Biochemist: How does the starting design, a 73-residue minibinder, sit on its target, an AbiEii/AbiGii toxin family nucleotidyl transferase from Candidatus Saccharibacteria?

Target: MLLSRQPNRHAEYLIINEKIKTMNKEEVIKRLGELNFPKDEYYVLSGASLVLRGIREKCSDIDLCISEELFDKVRDRLGMTPDKINTCNFYHLSDSLEIVVDKKSRFNMNKGDDFNLKDLKTILAFKESRNLPKDQQDIINIKNYLRK

Starting binder: SLLEILRGMSPEDRRRVLRILADRLARKAYEHMPHLVIEIYKLFREYVEGGMSLEEFLDFLDKMDKLIDAEAQ

In silico complex, binder last:
């Protein structure tokens, strides 16, 4: 045994201080599974949403909206406490994980889906509106995906 | 104009003012488009890291404001 590490690595599912890396679909699925959130109490936004749909190959972070009910269940173990900087229930938990609490409970999930994903037309409208060079391939790919 | 005022500030003061503007926009978005809160702060972070100009960031804030207004209808 090289070094005795320390004590008490939490057995709870803490995802604080993750290294920033690009993630493919399998890695996104693994990270979401480690959160152990009920599927119908969050939805996946932005690049991770596109990766899970197969529209994009990799992303660098996971952005979620969660229900108020889920927030109440997980806030203590994830360190989402009032003493954090918190504008609009936005929580930066690590370099690769950001969460917003959606108090309006907009969590409809299609039967048979493994994940609840932000509406793709809404993602497209946002990317077209901000129109960054980095969005252009996503815009093309989303439009192709939506055509059938 | 706001752009001229901001350009006359130190970079540190400019970031503070832009953070205030981002906070206001995020509060506006939160009621109807909470998913946009994350995107607003990611854009601000990109500005801070030098990934976009002041004019580009202000233009994006204006576009997001219009998107939020359209959704609030």
């Amino acid at each position: 045994m090289l070094l005795s590490r320390q004590p008490n690595r939490h057995a709870e599912y803490l995802i604080i201080n993750e290294k920033i890396k690009t993630m493919n679909k399998e890695e996104v699925i693994k990270r979401l599974g480690e959160l152990n959130f009920p599927k119908d109490e969050y939805y996946v936004l932005s690049g991770a949403s596109l990766v899970l749909r197969g529209i994009r190959e990799k992303c660098s972070d996971i952005d979620l909206c969660i229900s108020e009910e889920l927030f109440d269940k997980v806030r203590d173990r994830l360190g989402m406490t009032p003493d954090k900087i918190n504008t609009c229930n936005f929580y930066h938990l690590s370099d690769s994980l950001e969460i917003v609490v959606d108090k309006k409970s907009r969590f409809n999930m299609n039967k048979g889906d493994d994940f609840n994903l932000k509406d793709l037309k809404t993602i497209l409208a946002f990317k077209e509106s901000r129109n960054l060079p980095k969005d252009q391939q996503d815009i093309i790919n989303i439009k192709n995906y939506l055509r059938k | 104009s706001l752009l001229e005022i901001l350009r006359g500030m130190s970079p540190e003061d400019r970031r503070r003012v832009l953070r205030i503007l981002a906070d206001r926009l995020a509060r506006k978005a939160y009621e109807h488009m909470p998913h946009l809160v994350i995107e607003i702060y990611k854009l601000f972070r990109e500005y801070v890291e030098g990934g976009m100009s002041l004019e580009e960031f202000l233009d994006f804030l204006d576009k997001m404001d219009k998107l939020i207004d359209a959704e609030a209808q």

Structural biologist: Every structure and binding effect here is computed, not measured. The binder's helix 3 lies across target strand residues D63, F90 and V100. Helix 2 meets the target loop around C88, and helix 4 rests against the target helix carrying F126 and R130.

Biochemist: Binder K42, in helix 3, forms salt bridges with target D61 and D63. Is K42M bad news for binding?

Structural biologist: Yes, predicted binding suffers badly. Methionine settles against target F90, the pose shifts, and binder Y30 leaves target C88 and N89. The acidic pair probably needs a positive partner.

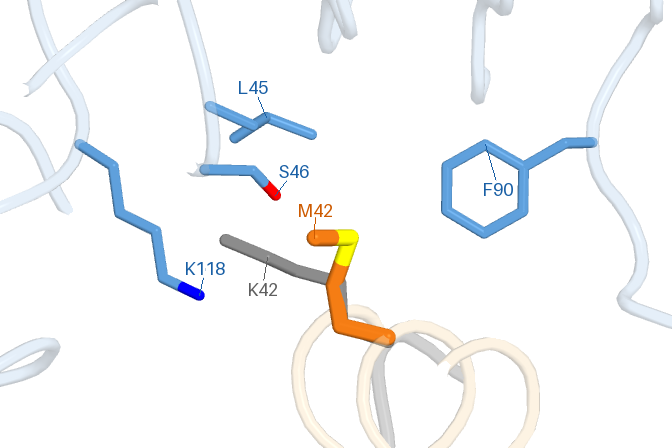
K42M near target L45, S46, F90 and K118, with the old binder laid onto the new pose (old side chain gray, new orange, target residues blue). The close-ups each come from a single predicted structure, whose polar contacts are dashed; the text goes by what most predictions agree on, which may be fewer bonds.

Biochemist: Binder E31, in helix 2, pairs with target K104. Before I order E31L, does it hurt binding?

Structural biologist: Yes, modelled binding drops. Leucine holds K104 only through a backbone hydrogen bond, apparently offering too little to offset the lost salt bridge.

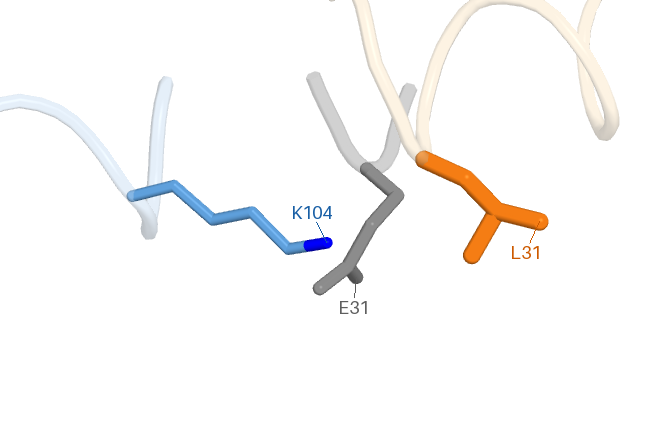
E31L beside target K104.

Biochemist: Binder Y30 lies against target C88, N89 and V100, hydrogen-bonding to N89 and the V101 backbone. Binder M64 touches target F126. Does Y30K/M64I tighten or loosen the modelled complex?

Structural biologist: It loosens it greatly, leaving no reliable pose. Losing the tyrosine's ring and hydrogen bonds could explain that, but either swap may contribute.

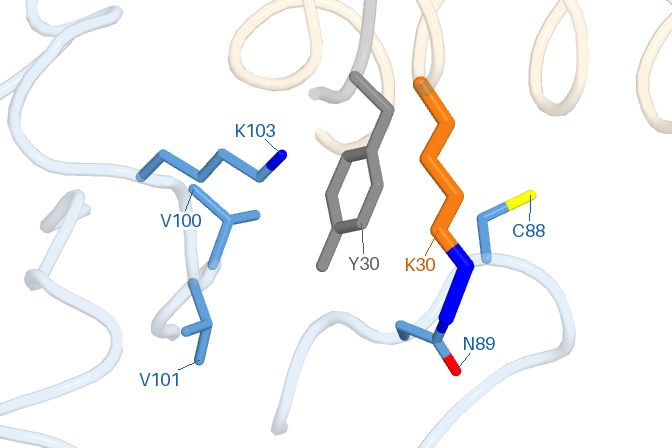
Y30K with target C88, N89, V100 and V101.

Biochemist: Binder P34 rests on target D102 and R106. Binder E39 sits near target D63, bridges to R130, hydrogen-bonds to S46 and touches F126. Suppose P34A/E39Q were introduced?

Structural biologist: Binding is expected to weaken sharply, and the binder's placement becomes uncertain. The missing charge or the loss of proline's rigidity could be responsible.

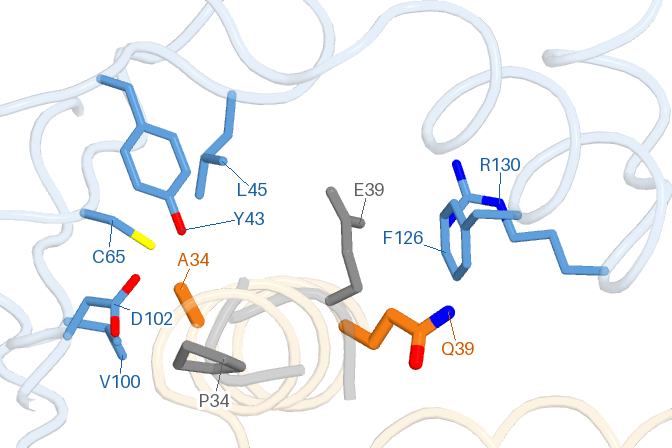
P34A/E39Q laid onto the earlier pose, near target D102, F126 and R130.

Biochemist: Back to the lysine bridging target D61 and D63. Does K42N leave binding unchanged?

Structural biologist: No, predicted binding goes down. Asparagine only grazes target D63 and E98. Like methionine, it is uncharged, which suggests polarity alone cannot replace lysine's charge and reach.

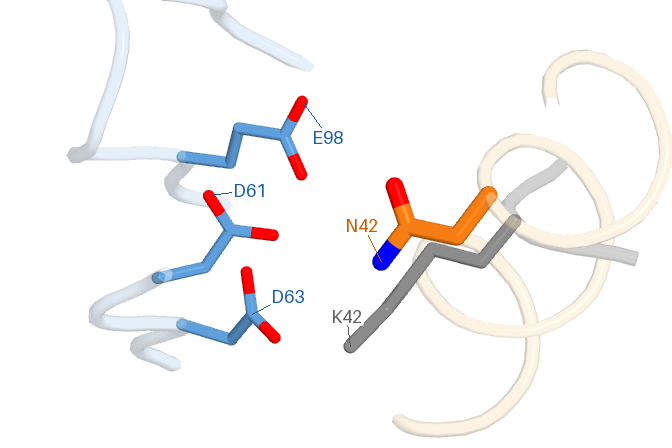
K42N with target D61, D63 and E98.

Biochemist: Binder A26 brushes target C88, while binder I38 nestles against target D63, F90 and V100. Is A26N/I38Q bad news?

Structural biologist: Yes, computed binding falls steeply, with no dependable pose. A polar amide may suit F90 and V100 poorly, though this mutant doesn't separate the swaps.

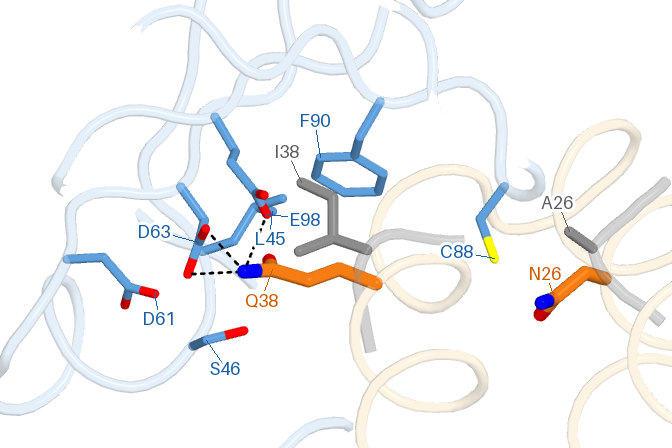
A26N/I38Q with target D63, C88 and F90.

Biochemist: I38L keeps a hydrocarbon against that same patch. Before it goes on the order sheet, does it hurt?

Structural biologist: Yes, predicted binding suffers. Leucine keeps those partners and adds target E98, while binder H35 loses target T122. The contacts don't clearly explain the drop; isoleucine's shape may fit better.

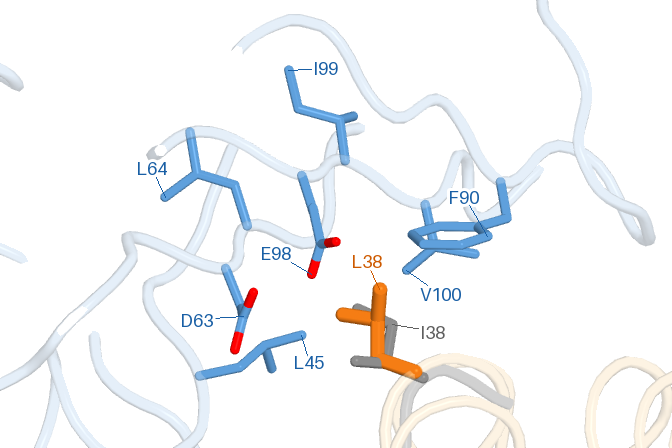
I38L among target D63, F90, E98 and V100.

Biochemist: E39R reverses the charge paired with target R130. In the model, is the complex tighter or looser?

Structural biologist: Much looser, with no trustworthy arrangement to inspect. Arginine plausibly turns attraction to R130 into repulsion.

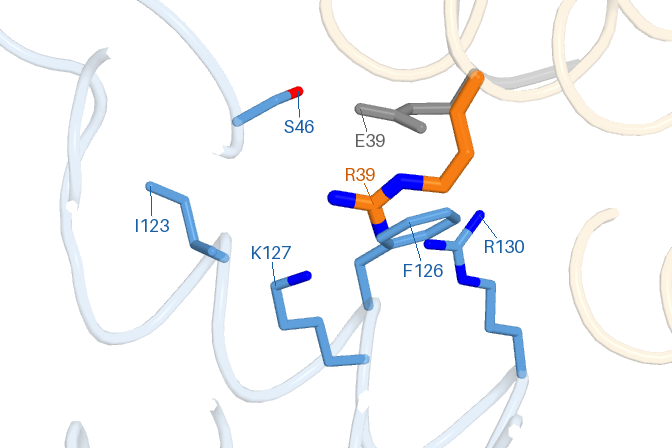
E39R laid onto the earlier pose, near target S46, F126 and R130.

Biochemist: Binder R27 touches target C88. Binder H35 sits against target L45, K118 and T122, hydrogen-bonding to K118. What would happen with R27K/H35R?

Structural biologist: Predicted binding would weaken drastically, and no clear pose emerges. Arginine beside K118 may be repelled, though the other swap could matter too. The starting design remains the current lead.

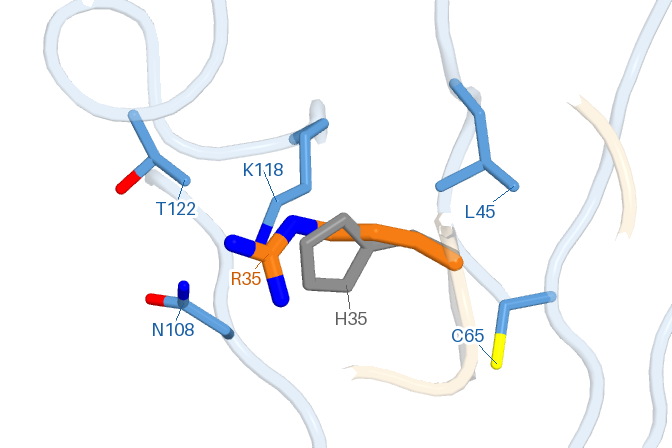
H35R with target L45, K118 and T122.

Biochemist: Binder E31 bridges to target K104, and binder Y41, in helix 3, leans on target F90. Does E31P/Y41M leave binding unchanged?

Structural biologist: No, predicted binding goes up, making this the current lead. P31 makes a backbone hydrogen bond to target R106, and M41 reaches target T87 as well as F90. Binder R19 gains hydrogen bonds to target N86, and binder Y30 bonds to the target's K103 backbone. These gains may outweigh the lost salt bridge, but neither swap can take sole credit.

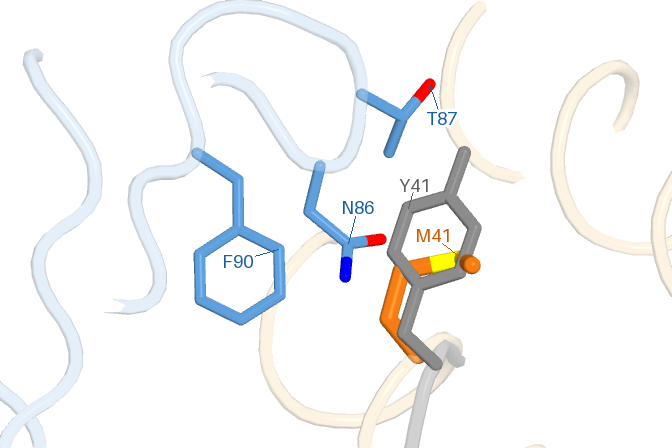
Y41M with target N86, T87 and F90.

Biochemist: Binder H35, early in helix 3, now touches target L45 and hydrogen-bonds to K118. Frankly, is H35W bad news?

Structural biologist: No, good news: modelled binding rises, and the swap is kept. Tryptophan gives up the hydrogen bond but spans target L45, K118, T122 and F126. Its broader ring probably buries more of that surface.

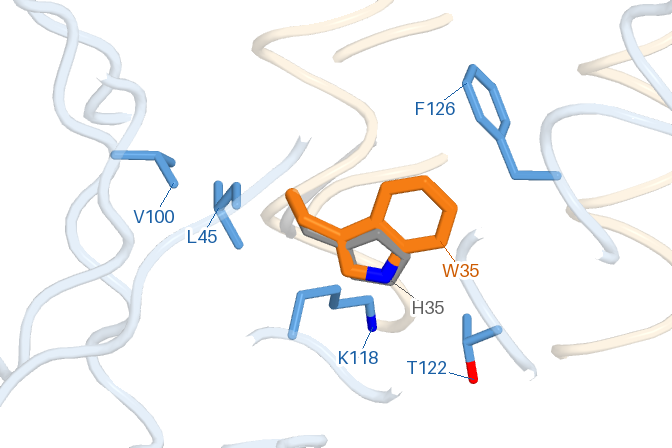
H35W among target L45, K118, T122 and F126.

Biochemist: Binder K63, in helix 4, skims target S129, R130 and N131. Before I order K63R, does it hurt?

Structural biologist: No, it's predicted to be essentially neutral. Arginine lies against R130, a contact between like charges that seemingly adds little. The current lead keeps lysine.

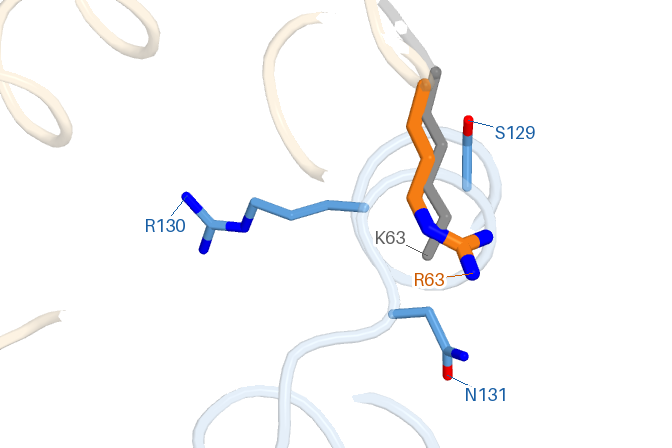
K63R beside target S129, R130 and N131.

Biochemist: Binder Y30 still hydrogen-bonds to target N89 and V101, and binder M41 touches target T87 and F90. Does Y30A/M41Y tighten or loosen the modelled complex?

Structural biologist: It loosens it. Alanine retains only target C88, and the restored tyrosine only F90. Both mutants lacking Y30 fare worse, hinting that its ring and hydroxyl matter, though neither changes it alone.

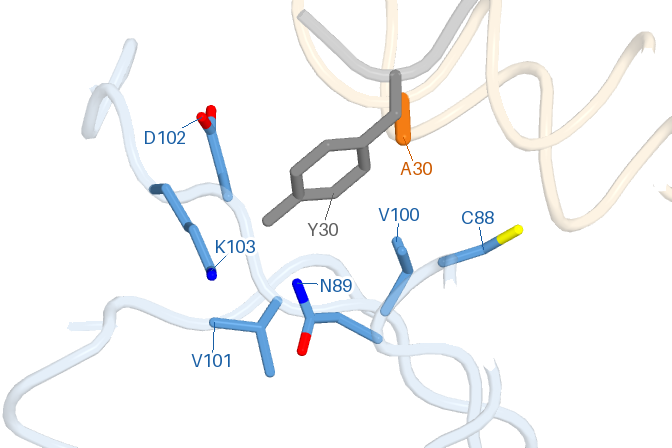
Y30A with target C88, N89, V100 and V101.

Biochemist: Binder L67, in helix 4, scarcely reaches target F126. Suppose L67F were introduced?

Structural biologist: Binding is expected to improve, and this becomes the current lead. Phenylalanine covers target A125, F126 and S129, probably filling space along that helix that leucine leaves open.

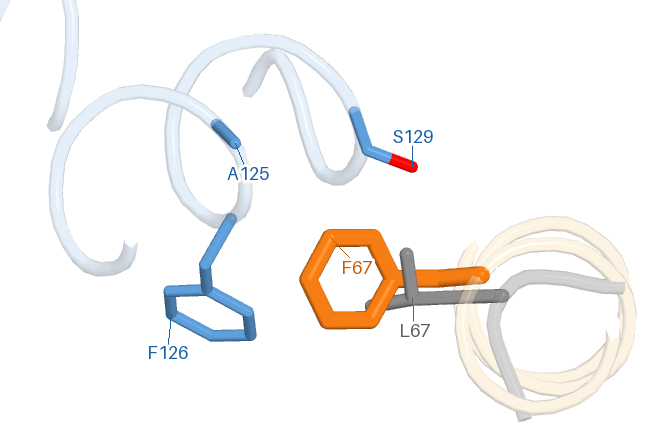
L67F against target A125, F126 and S129.

Biochemist: Binder I38 contacts target D63, F90, I99 and V100, and binder E39 holds target S46 and R130. Is binding unchanged by I38N/E39L?

Structural biologist: No, computed binding plunges. Asparagine meets target L45, D63 and F90 but loses I99 and V100, while leucine keeps only target F126. Poorer hydrophobic packing and lost polar bonds could both contribute.

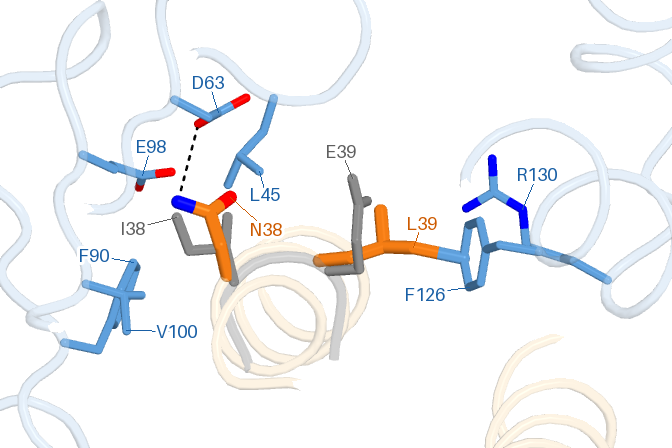
I38N/E39L with target D63, F90, V100, F126 and R130.

Biochemist: Binder F60, in helix 4, rests on target R130. Is F60L bad news?

Structural biologist: No, the prediction is neutral news. Leucine touches target L132 instead, perhaps an even trade. The current lead keeps phenylalanine.

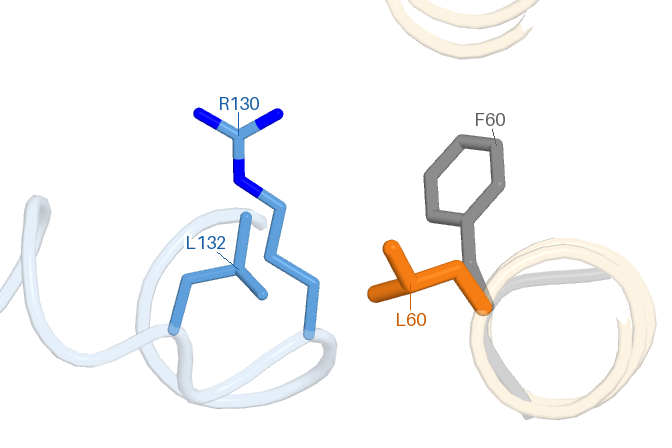
F60L near target R130 and L132.

Biochemist: Binder H32, in helix 2, has no lasting target contact, while M41 touches target T87 and F90. Before I order H32Y/M41E, does it hurt?

Structural biologist: No, predicted binding is about the same, and neither swap is kept. Y32 finds no stable partner either, and glutamate retains F90 but loses T87, suggesting that position 41 is fairly tolerant.

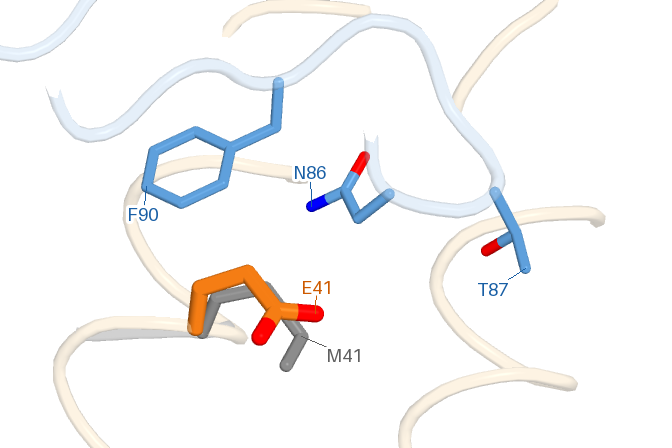
M41E with target N86, T87 and F90.

Biochemist: Binder L43, in helix 3, touches target L132. Does L43A tighten or loosen the complex?

Structural biologist: Neither; modelled binding hardly changes, so the current lead stays. Both this position and binder M52 lose touch with L132, which may therefore be a peripheral contact.

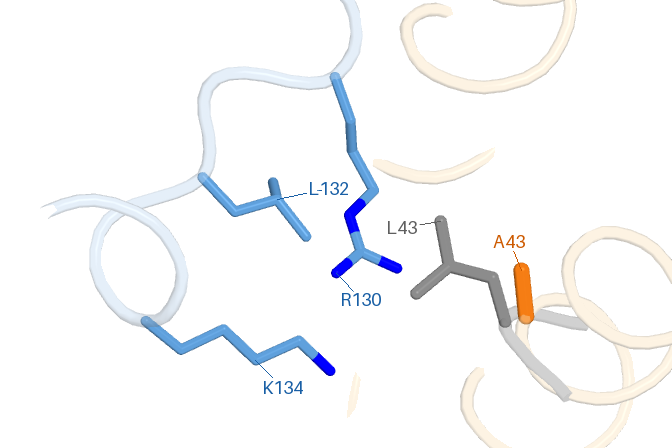
L43A near target R130, L132 and K134.

Biochemist: Which design comes out best overall?

Structural biologist: The one carrying E31P/H35W/Y41M/L67F, with a confidently modelled interface and far better predicted binding than the start.

Final binder: SLLEILRGMSPEDRRRVLRILADRLARKAYPHMPWLVIEIMKLFREYVEGGMSLEEFLDFLDKMDKFIDAEAQ

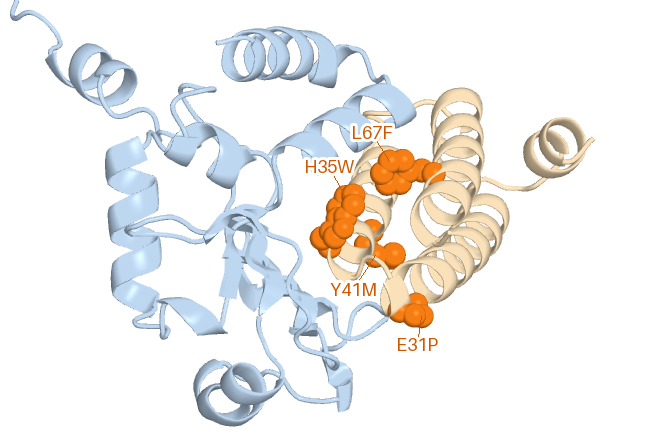
The whole final complex, target pale blue and binder pale orange, with the side chains of E31P/H35W/Y41M/L67F as orange spheres.

Biochemist: So what does this target want from a binder?

Structural biologist: The predictions favor a helix 3 with isoleucine at 38 against target F90 and V100, lysine at 42 for target D61 and D63, and glutamate at 39 for target S46 and R130. They favor large aromatics around target F126, namely tryptophan at binder 35 and phenylalanine at 67, and probably tyrosine at 30 for target N89 and V101. Binder P31 and M41 help when introduced together, while positions 32, 41, 43, 60 and 63 tolerate some change. The predictions argue against neutralizing 42, reversing the charge at 39, putting leucine at 31 or 38 and, less certainly, placing a polar residue at 38 or arginine at 35.